# Mutating a minibinder against a polymerase beta nucleotidyltransferase domain-containing protein

The target is a bacterial polymerase beta nucleotidyltransferase domain-containing protein.

Target sequence: MIENARNALIVAGVVRHYPSVEGIYLFGSSQTESEWPDSDVDIAVLLPHDAAKRERRIQISECRHDLEKALGKGIDLVNLRLVSTVFQFQVVTTGRAIHIGDERAVDAFEMLTLSLYQRLNEERSGILREFYRTGKAYSV

Starting minibinder: QDEQEEIRIVLEKLIRLIKRMQRRAGDGDEDLIIAIELARNFVRYIFNNKNVDDLDDEVKPLLRELYDYVVDYYRRRRQ

Structure prediction before any mutation:
């Protein structure tokens, strides 16, 4: 199955089950056309906040089942709002968006994800500890 | 994997998001204001925590591009 046809099946299946989906990402090994034929397809869906909270078990959903049948491959379906910040960062930065249902919502999510990840890096780098020790502060 | 590749990817993503937001809604957009502040903070993070001279050749131009976007944005907003 060629990549464009596969992506069209994924988008159609997700949109049928989640008409309000804001974005759909491929991540992990499923990003490449040279992938081993029996590899799982890793799909992350960005749902509106209230829909994401309601979909607590997307991994065993009817959407996952239907996609598995349509693609003839194992499906790893992820509710992107409900996973860790590190996982969200990996999907946003190393994955590929194959569908944008709401560009503003996707942009806001990606900006929030980058912001939270940057804060974690600053806390781990000890910037605050050095600031308190030397009294130096840099502003724009 | 390595820190340089992560920095490169983040710089590219920030530049792309800022350009899209500016095209969509212009300089007064709340989302763009937030994105520019994040970009400024990321640029400052790099300057405060990395040796800029040691950044890969693919990273330095992106850092310059993002820095220039941030500076130009604030200059336009003062006018």

Every structure and effect described here is a computed prediction, with no experiment to confirm it.

## E6D

What's the likely effect of E6D, given that the binder's first-helix Glu6 packs against the target's Phe89 and Tyr117 and hydrogen-bonds to the latter?

Likely a loss in binding, so the starting design remains the parent sequence. No reliable complex is predicted. Aspartate keeps the charge but may be too short to reach Tyr117.

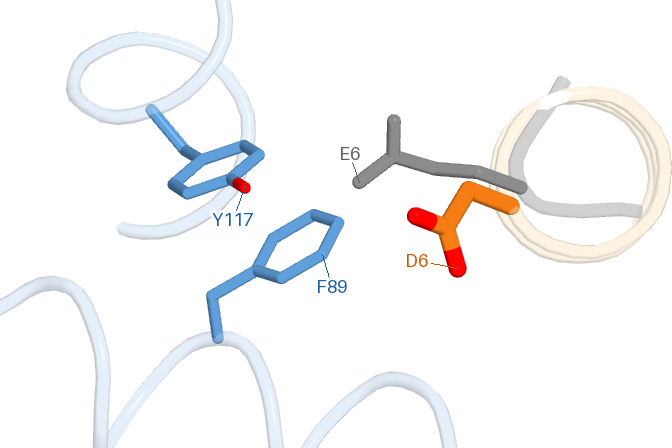
E6D beside the target's Phe89 and Tyr117, with the old side chain gray, the new one orange and target residues blue. Only one of the repeated predictions is pictured each time, with dashes for its possible hydrogen bonds; the description keeps to bonds found in a majority of the models.

## M21F

In what direction, if any, would M21F move binding, when the first helix's Met21 rests on the target's Asp107 and Met111?

Sharply downward, the prediction says, and the binder's placement becomes uncertain. A rigid aromatic ring may not fit where flexible methionine does.

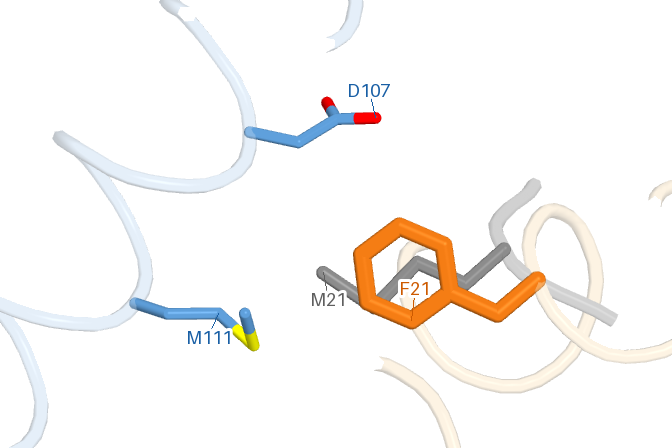
M21F with the target's Asp107 and Met111.

## E6Q

Can I order E6Q without worrying about losing binding, though it alters the glutamate touching the target's Phe89 and Tyr117?

Yes, predicted binding holds steady, and the parent sequence stays. Gln6 only grazes those rings. Since neutral glutamine is tolerated and aspartate is not, length seems to matter more than charge.

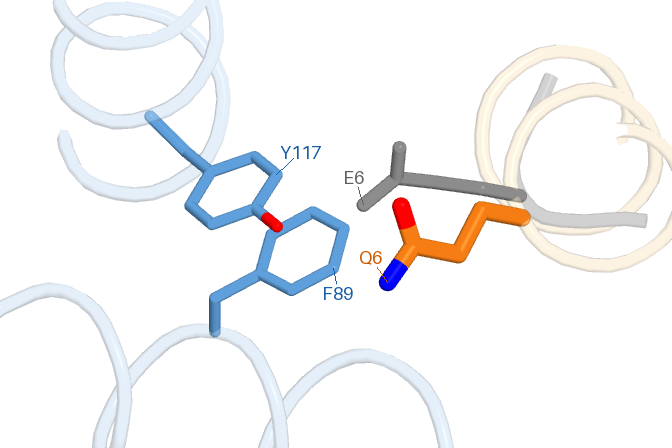
E6Q near the target's Phe89 and Tyr117.

## E6K, D31A and A35P

What do E6K, D31A and A35P do to binding? Glu6 meets the target's Phe89 and Tyr117, while the second helix's Asp31 forms a salt bridge with target Arg104 and its Ala35 touches target Met111.

They are predicted to weaken it greatly, leaving no dependable structure. Proline could disrupt the helix, but the charge reversal and the removal of the salt bridge may also contribute.

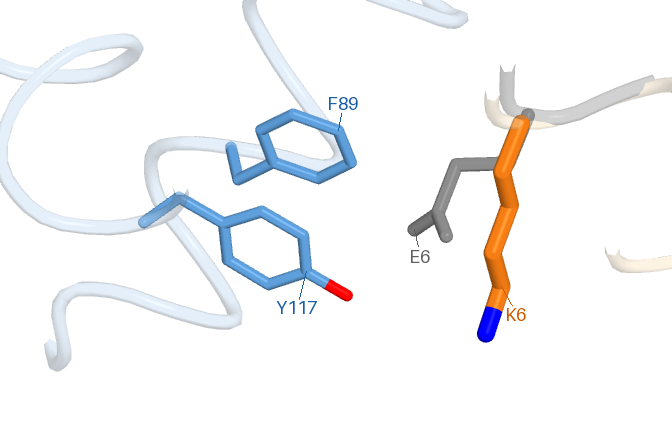
E6K, laid onto the earlier design's pose, with the target's Phe89 and Tyr117.

## V10I and R40A

Could you estimate whether V10I with R40A strengthens, weakens or preserves binding? The first helix's Val10 lies against the target's Phe89, and the second helix's Arg40 has no lasting target contact.

It weakens binding severely by this estimate, and the model cannot place the binder confidently. Isoleucine might crowd Phe89, or Arg40 might support the binder's own fold.

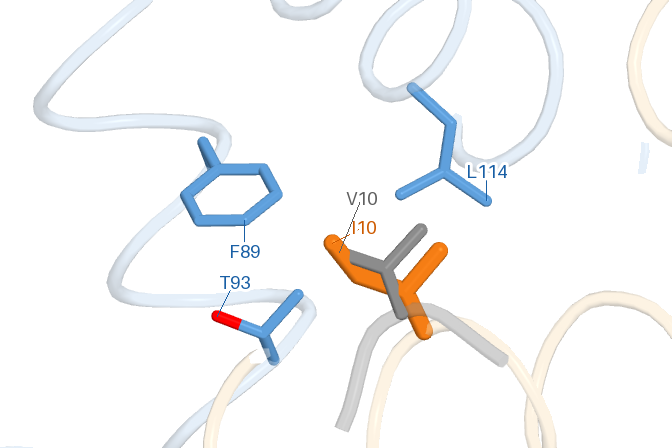
V10I with the target's Phe89, Thr93 and Leu114.

## I9L

What's the likely effect of I9L, where the first helix's Ile9 sits against the target's Thr93?

Likely a gain in binding, and this design becomes the parent sequence. Leu9 covers both Thr93 and Thr94, while the binder's Lys13 gains packing and Arg20 a salt bridge with target Glu110. Leucine branches farther from the backbone, which may suit this patch better.

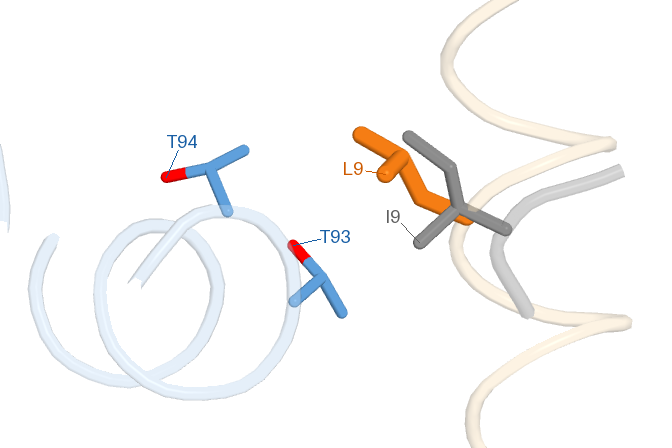
I9L against the target's Thr93 and Thr94.

## V10I and R20Y

Which way, if any, would V10I with R20Y move binding? Val10 touches the target's Phe89, and the first helix's Arg20 forms salt bridges with target Glu103, Asp107 and Glu110.

Steeply downward in the model, with no trustworthy arrangement of the chains. Removing a positive charge from this acidic patch is a plausible cause. However, both designs containing V10I fare badly, so it is also suspect.

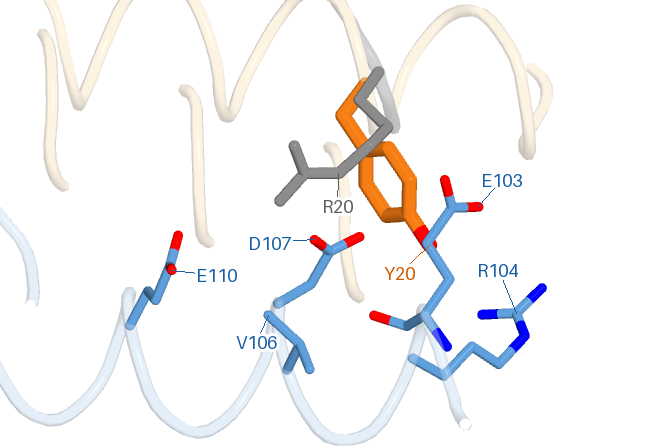
R20Y, laid onto the earlier design's pose, with the target's Glu103, Asp107 and Glu110.

## L9F, L17I and R24Q

Can I order L9F, L17I and R24Q together without risking binding? Along the first helix, Leu9 covers the target's Thr93 and Thr94, and Leu17 its Asp107 and Glu110. Arg24 pairs with target Glu103 and Asp107 but lies against the like-charged Arg104.

No, binding likely drops a long way. The predicted complex is too uncertain to separate the effects of added bulk, altered branching and lost charge.

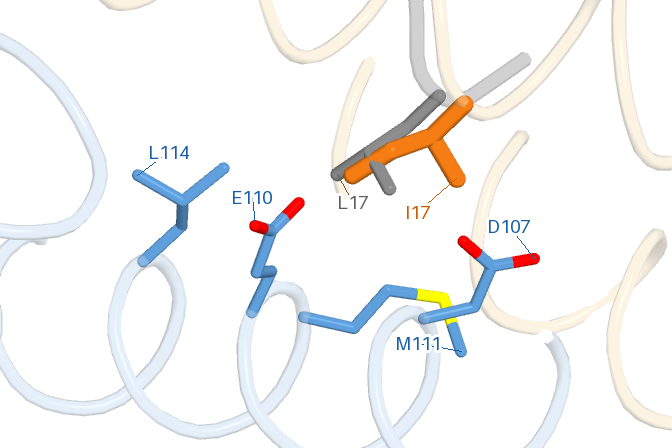
L17I with the target's Asp107, Glu110, Met111 and Leu114.

## Q1M and R24Y

What do Q1M and R24Y do to binding? The binder's terminal Gln1 has no settled target contact, and Arg24 bridges to target Glu103 and Asp107 beside the positive Arg104.

They strengthen predicted binding, and both enter the parent sequence. Tyr24 packs against Glu103 and Arg104 and hydrogen-bonds to Asp107, while Met1 brushes target Gln90 and Thr94. The binder's Arg23 also pairs with Glu103. Tyrosine may relieve repulsion from Arg104, though the credit cannot be divided between the mutations.

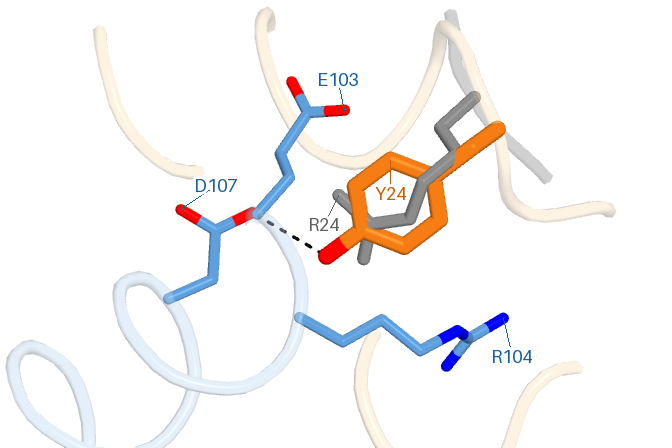
R24Y among the target's Glu103, Arg104 and Asp107.

## A35V

What is your best estimate for A35V, which enlarges the second-helix alanine touching the target's Met111?

It weakens binding, by this estimate. Val35 still meets Met111, but the binder's Leu38 loses that contact and its Tyr45 leaves target Glu122. The extra bulk may nudge the helix away.

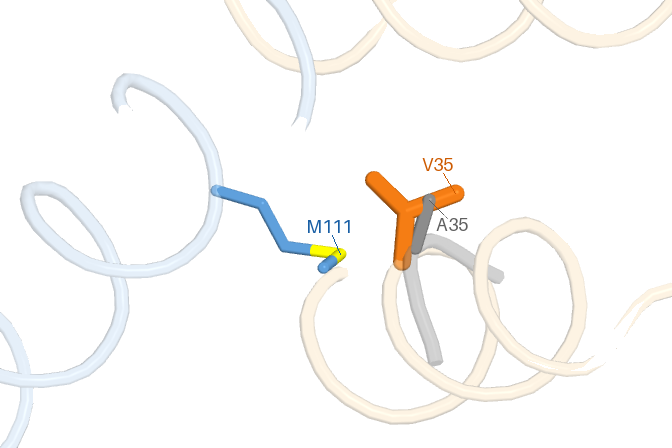
A35V beside the target's Met111.

## Y24Q

What's the likely effect of Y24Q, replacing the ring that lies on the target's Glu103 and Arg104 and hydrogen-bonds to Asp107?

Likely a loss in binding. Gln24 hydrogen-bonds to Glu103 but lacks the packing, and the binder's Leu17 comes off target Asp107 and Met111. Glutamine is neutral too, so tyrosine's ring seems to offer something beyond the absence of charge.

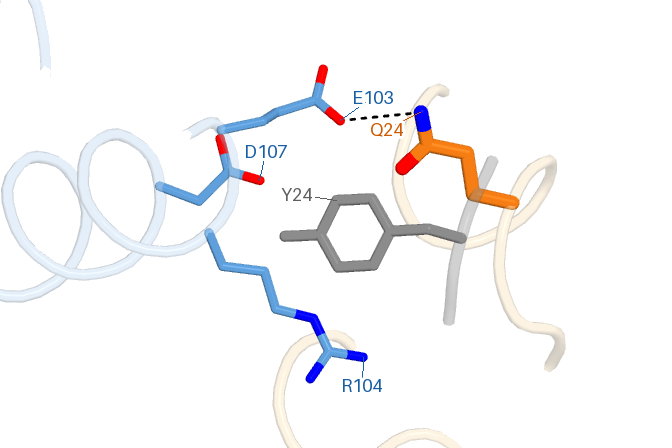
Y24Q with the target's Glu103, Arg104 and Asp107.

## M1S

In what direction, if any, would M1S move binding, given that Met1 only skims the target's Gln90 and Thr94?

Downward, as modelled. Ser1 makes no consistent contact, and the binder's distant Tyr45 loses target Glu122. Methionine's light touch may help, though it hardly explains the result.

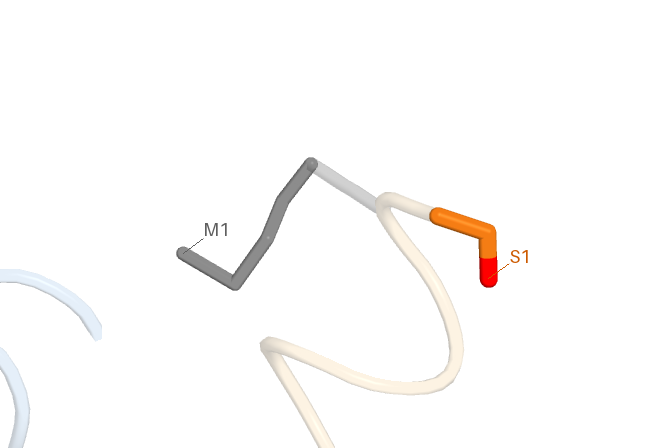
M1S, with the old binder laid onto the new pose and no target residue close enough to draw.

## M1L

Can I safely order M1L, which puts another hydrophobic residue in place of the methionine near the target's Gln90 and Thr94?

No, binding likely drops, so Met1 stays. Leu1 grazes target Phe89 instead, and the binder's Phe42 loses target Gln118. Hydrophobicity alone seems insufficient, but these faint contacts leave the reason unclear.

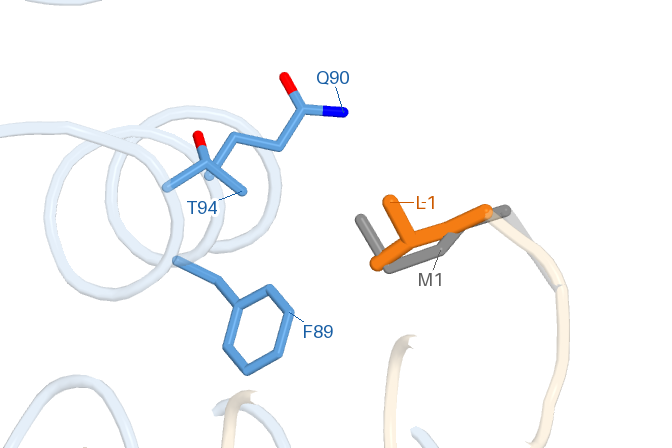
M1L near the target's Phe89, Gln90 and Thr94.

## I34V

What does I34V do to binding, when the second helix's Ile34 leans on the target's Met111?

Nothing notable; predicted binding holds steady and the parent sequence is unchanged. Val34 scarcely reaches Met111, suggesting that isoleucine's contact adds little.

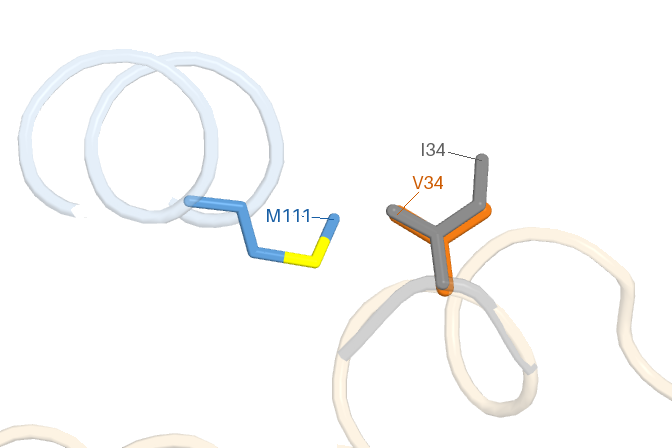
I34V next to the target's Met111.

## I34W

Could you estimate whether I34W, at that same contact with the target's Met111, strengthens, weakens or preserves binding?

It strengthens binding by this estimate, and Trp34 is carried forward. Its broad ring spreads across target Ala108, Met111 and Leu112, probably burying hydrophobic surface that isoleucine and valine leave exposed.

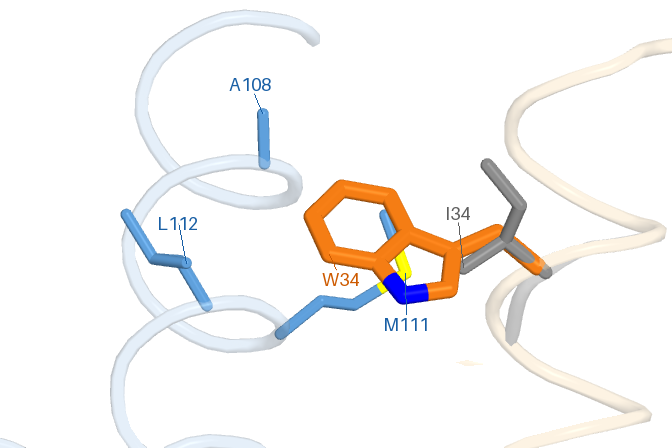
I34W with the target's Ala108, Met111 and Leu112.

## D31L

What's the likely effect of D31L, which removes the salt bridge between the binder's Asp31 and the target's Arg104?

Likely a gain in binding, giving a new parent sequence. Leu31 packs against target Arg104, Asp107 and Ala108, and the binder's Leu38 reaches target Leu114. Nonpolar packing seems worth more here than the charge pair, and aspartate may have been unfavorable so near Asp107.

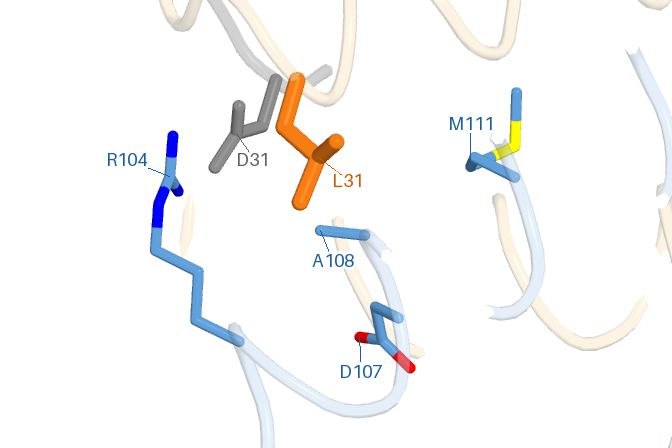
D31L among the target's Arg104, Asp107, Ala108 and Met111.

## M21I, L31I and N41L

Which way, if any, would M21I, L31I and N41L move binding? Met21 now touches the target's Met111, Leu31 its Arg104, Asp107 and Ala108, and the second helix's Asn41 holds no stable target contact.

Upward in the prediction, and all three are kept. Ile21 packs against Asp107 and Met111, Ile31 meets Arg104 and Met111, and Leu41 stays clear of the target. The binder's Ala35 loses Met111, and its Leu38 loses target Leu114. A snugger fit of the isoleucines around Met111 could explain the gain, but no mutation is isolated.

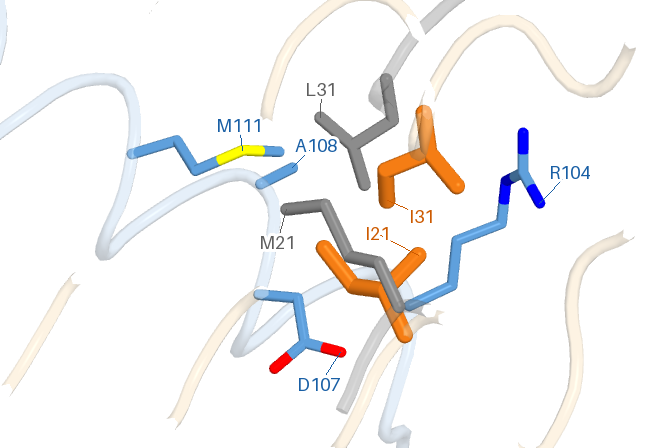
L31I and M21I with the target's Arg104, Asp107, Ala108 and Met111.

## The resulting design

The best design overall carries Q1M, I9L, M21I, R24Y, D31I, I34W and N41L. Its interface is confidently modelled, and it is predicted to bind far better than the start.

Final sequence: MDEQEEIRLVLEKLIRLIKRIQRYAGDGDEILIWAIELARLFVRYIFNNKNVDDLDDEVKPLLRELYDYVVDYYRRRRQ

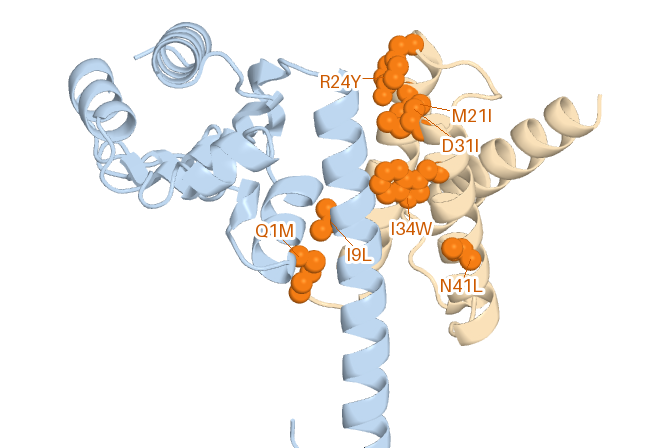
The final complex, with the target pale blue, the binder pale orange and side chains that differ from the start as orange spheres.

## What does this target want from a binder?

The predictions favor hydrophobic packing around the target's Met111, supplied by binder Leu17, Ile21, Ile31, Trp34 and Leu38. Position 34 benefits from a large ring, and position 31 from an aliphatic side chain. Farther along, binder Leu9 covers target Thr93 and Thr94, Val10 meets Phe89, Leu14 meets Leu114, and Phe42 and Tyr45 rest on Gln118.

The favored polar contacts run from binder Lys13 and Arg20 to target Glu110, from Arg20 and Tyr24 to Asp107, and from Asp29 to Arg104. Binder position 6 prefers glutamate or glutamine, long enough to reach target Tyr117.

The predictions argue against aspartate at binder position 6, phenylalanine at 21, glutamine at 24, valine at 35, and serine or leucine at 1. V10I, R20Y and A35P also call for caution, though they appear only in combinations.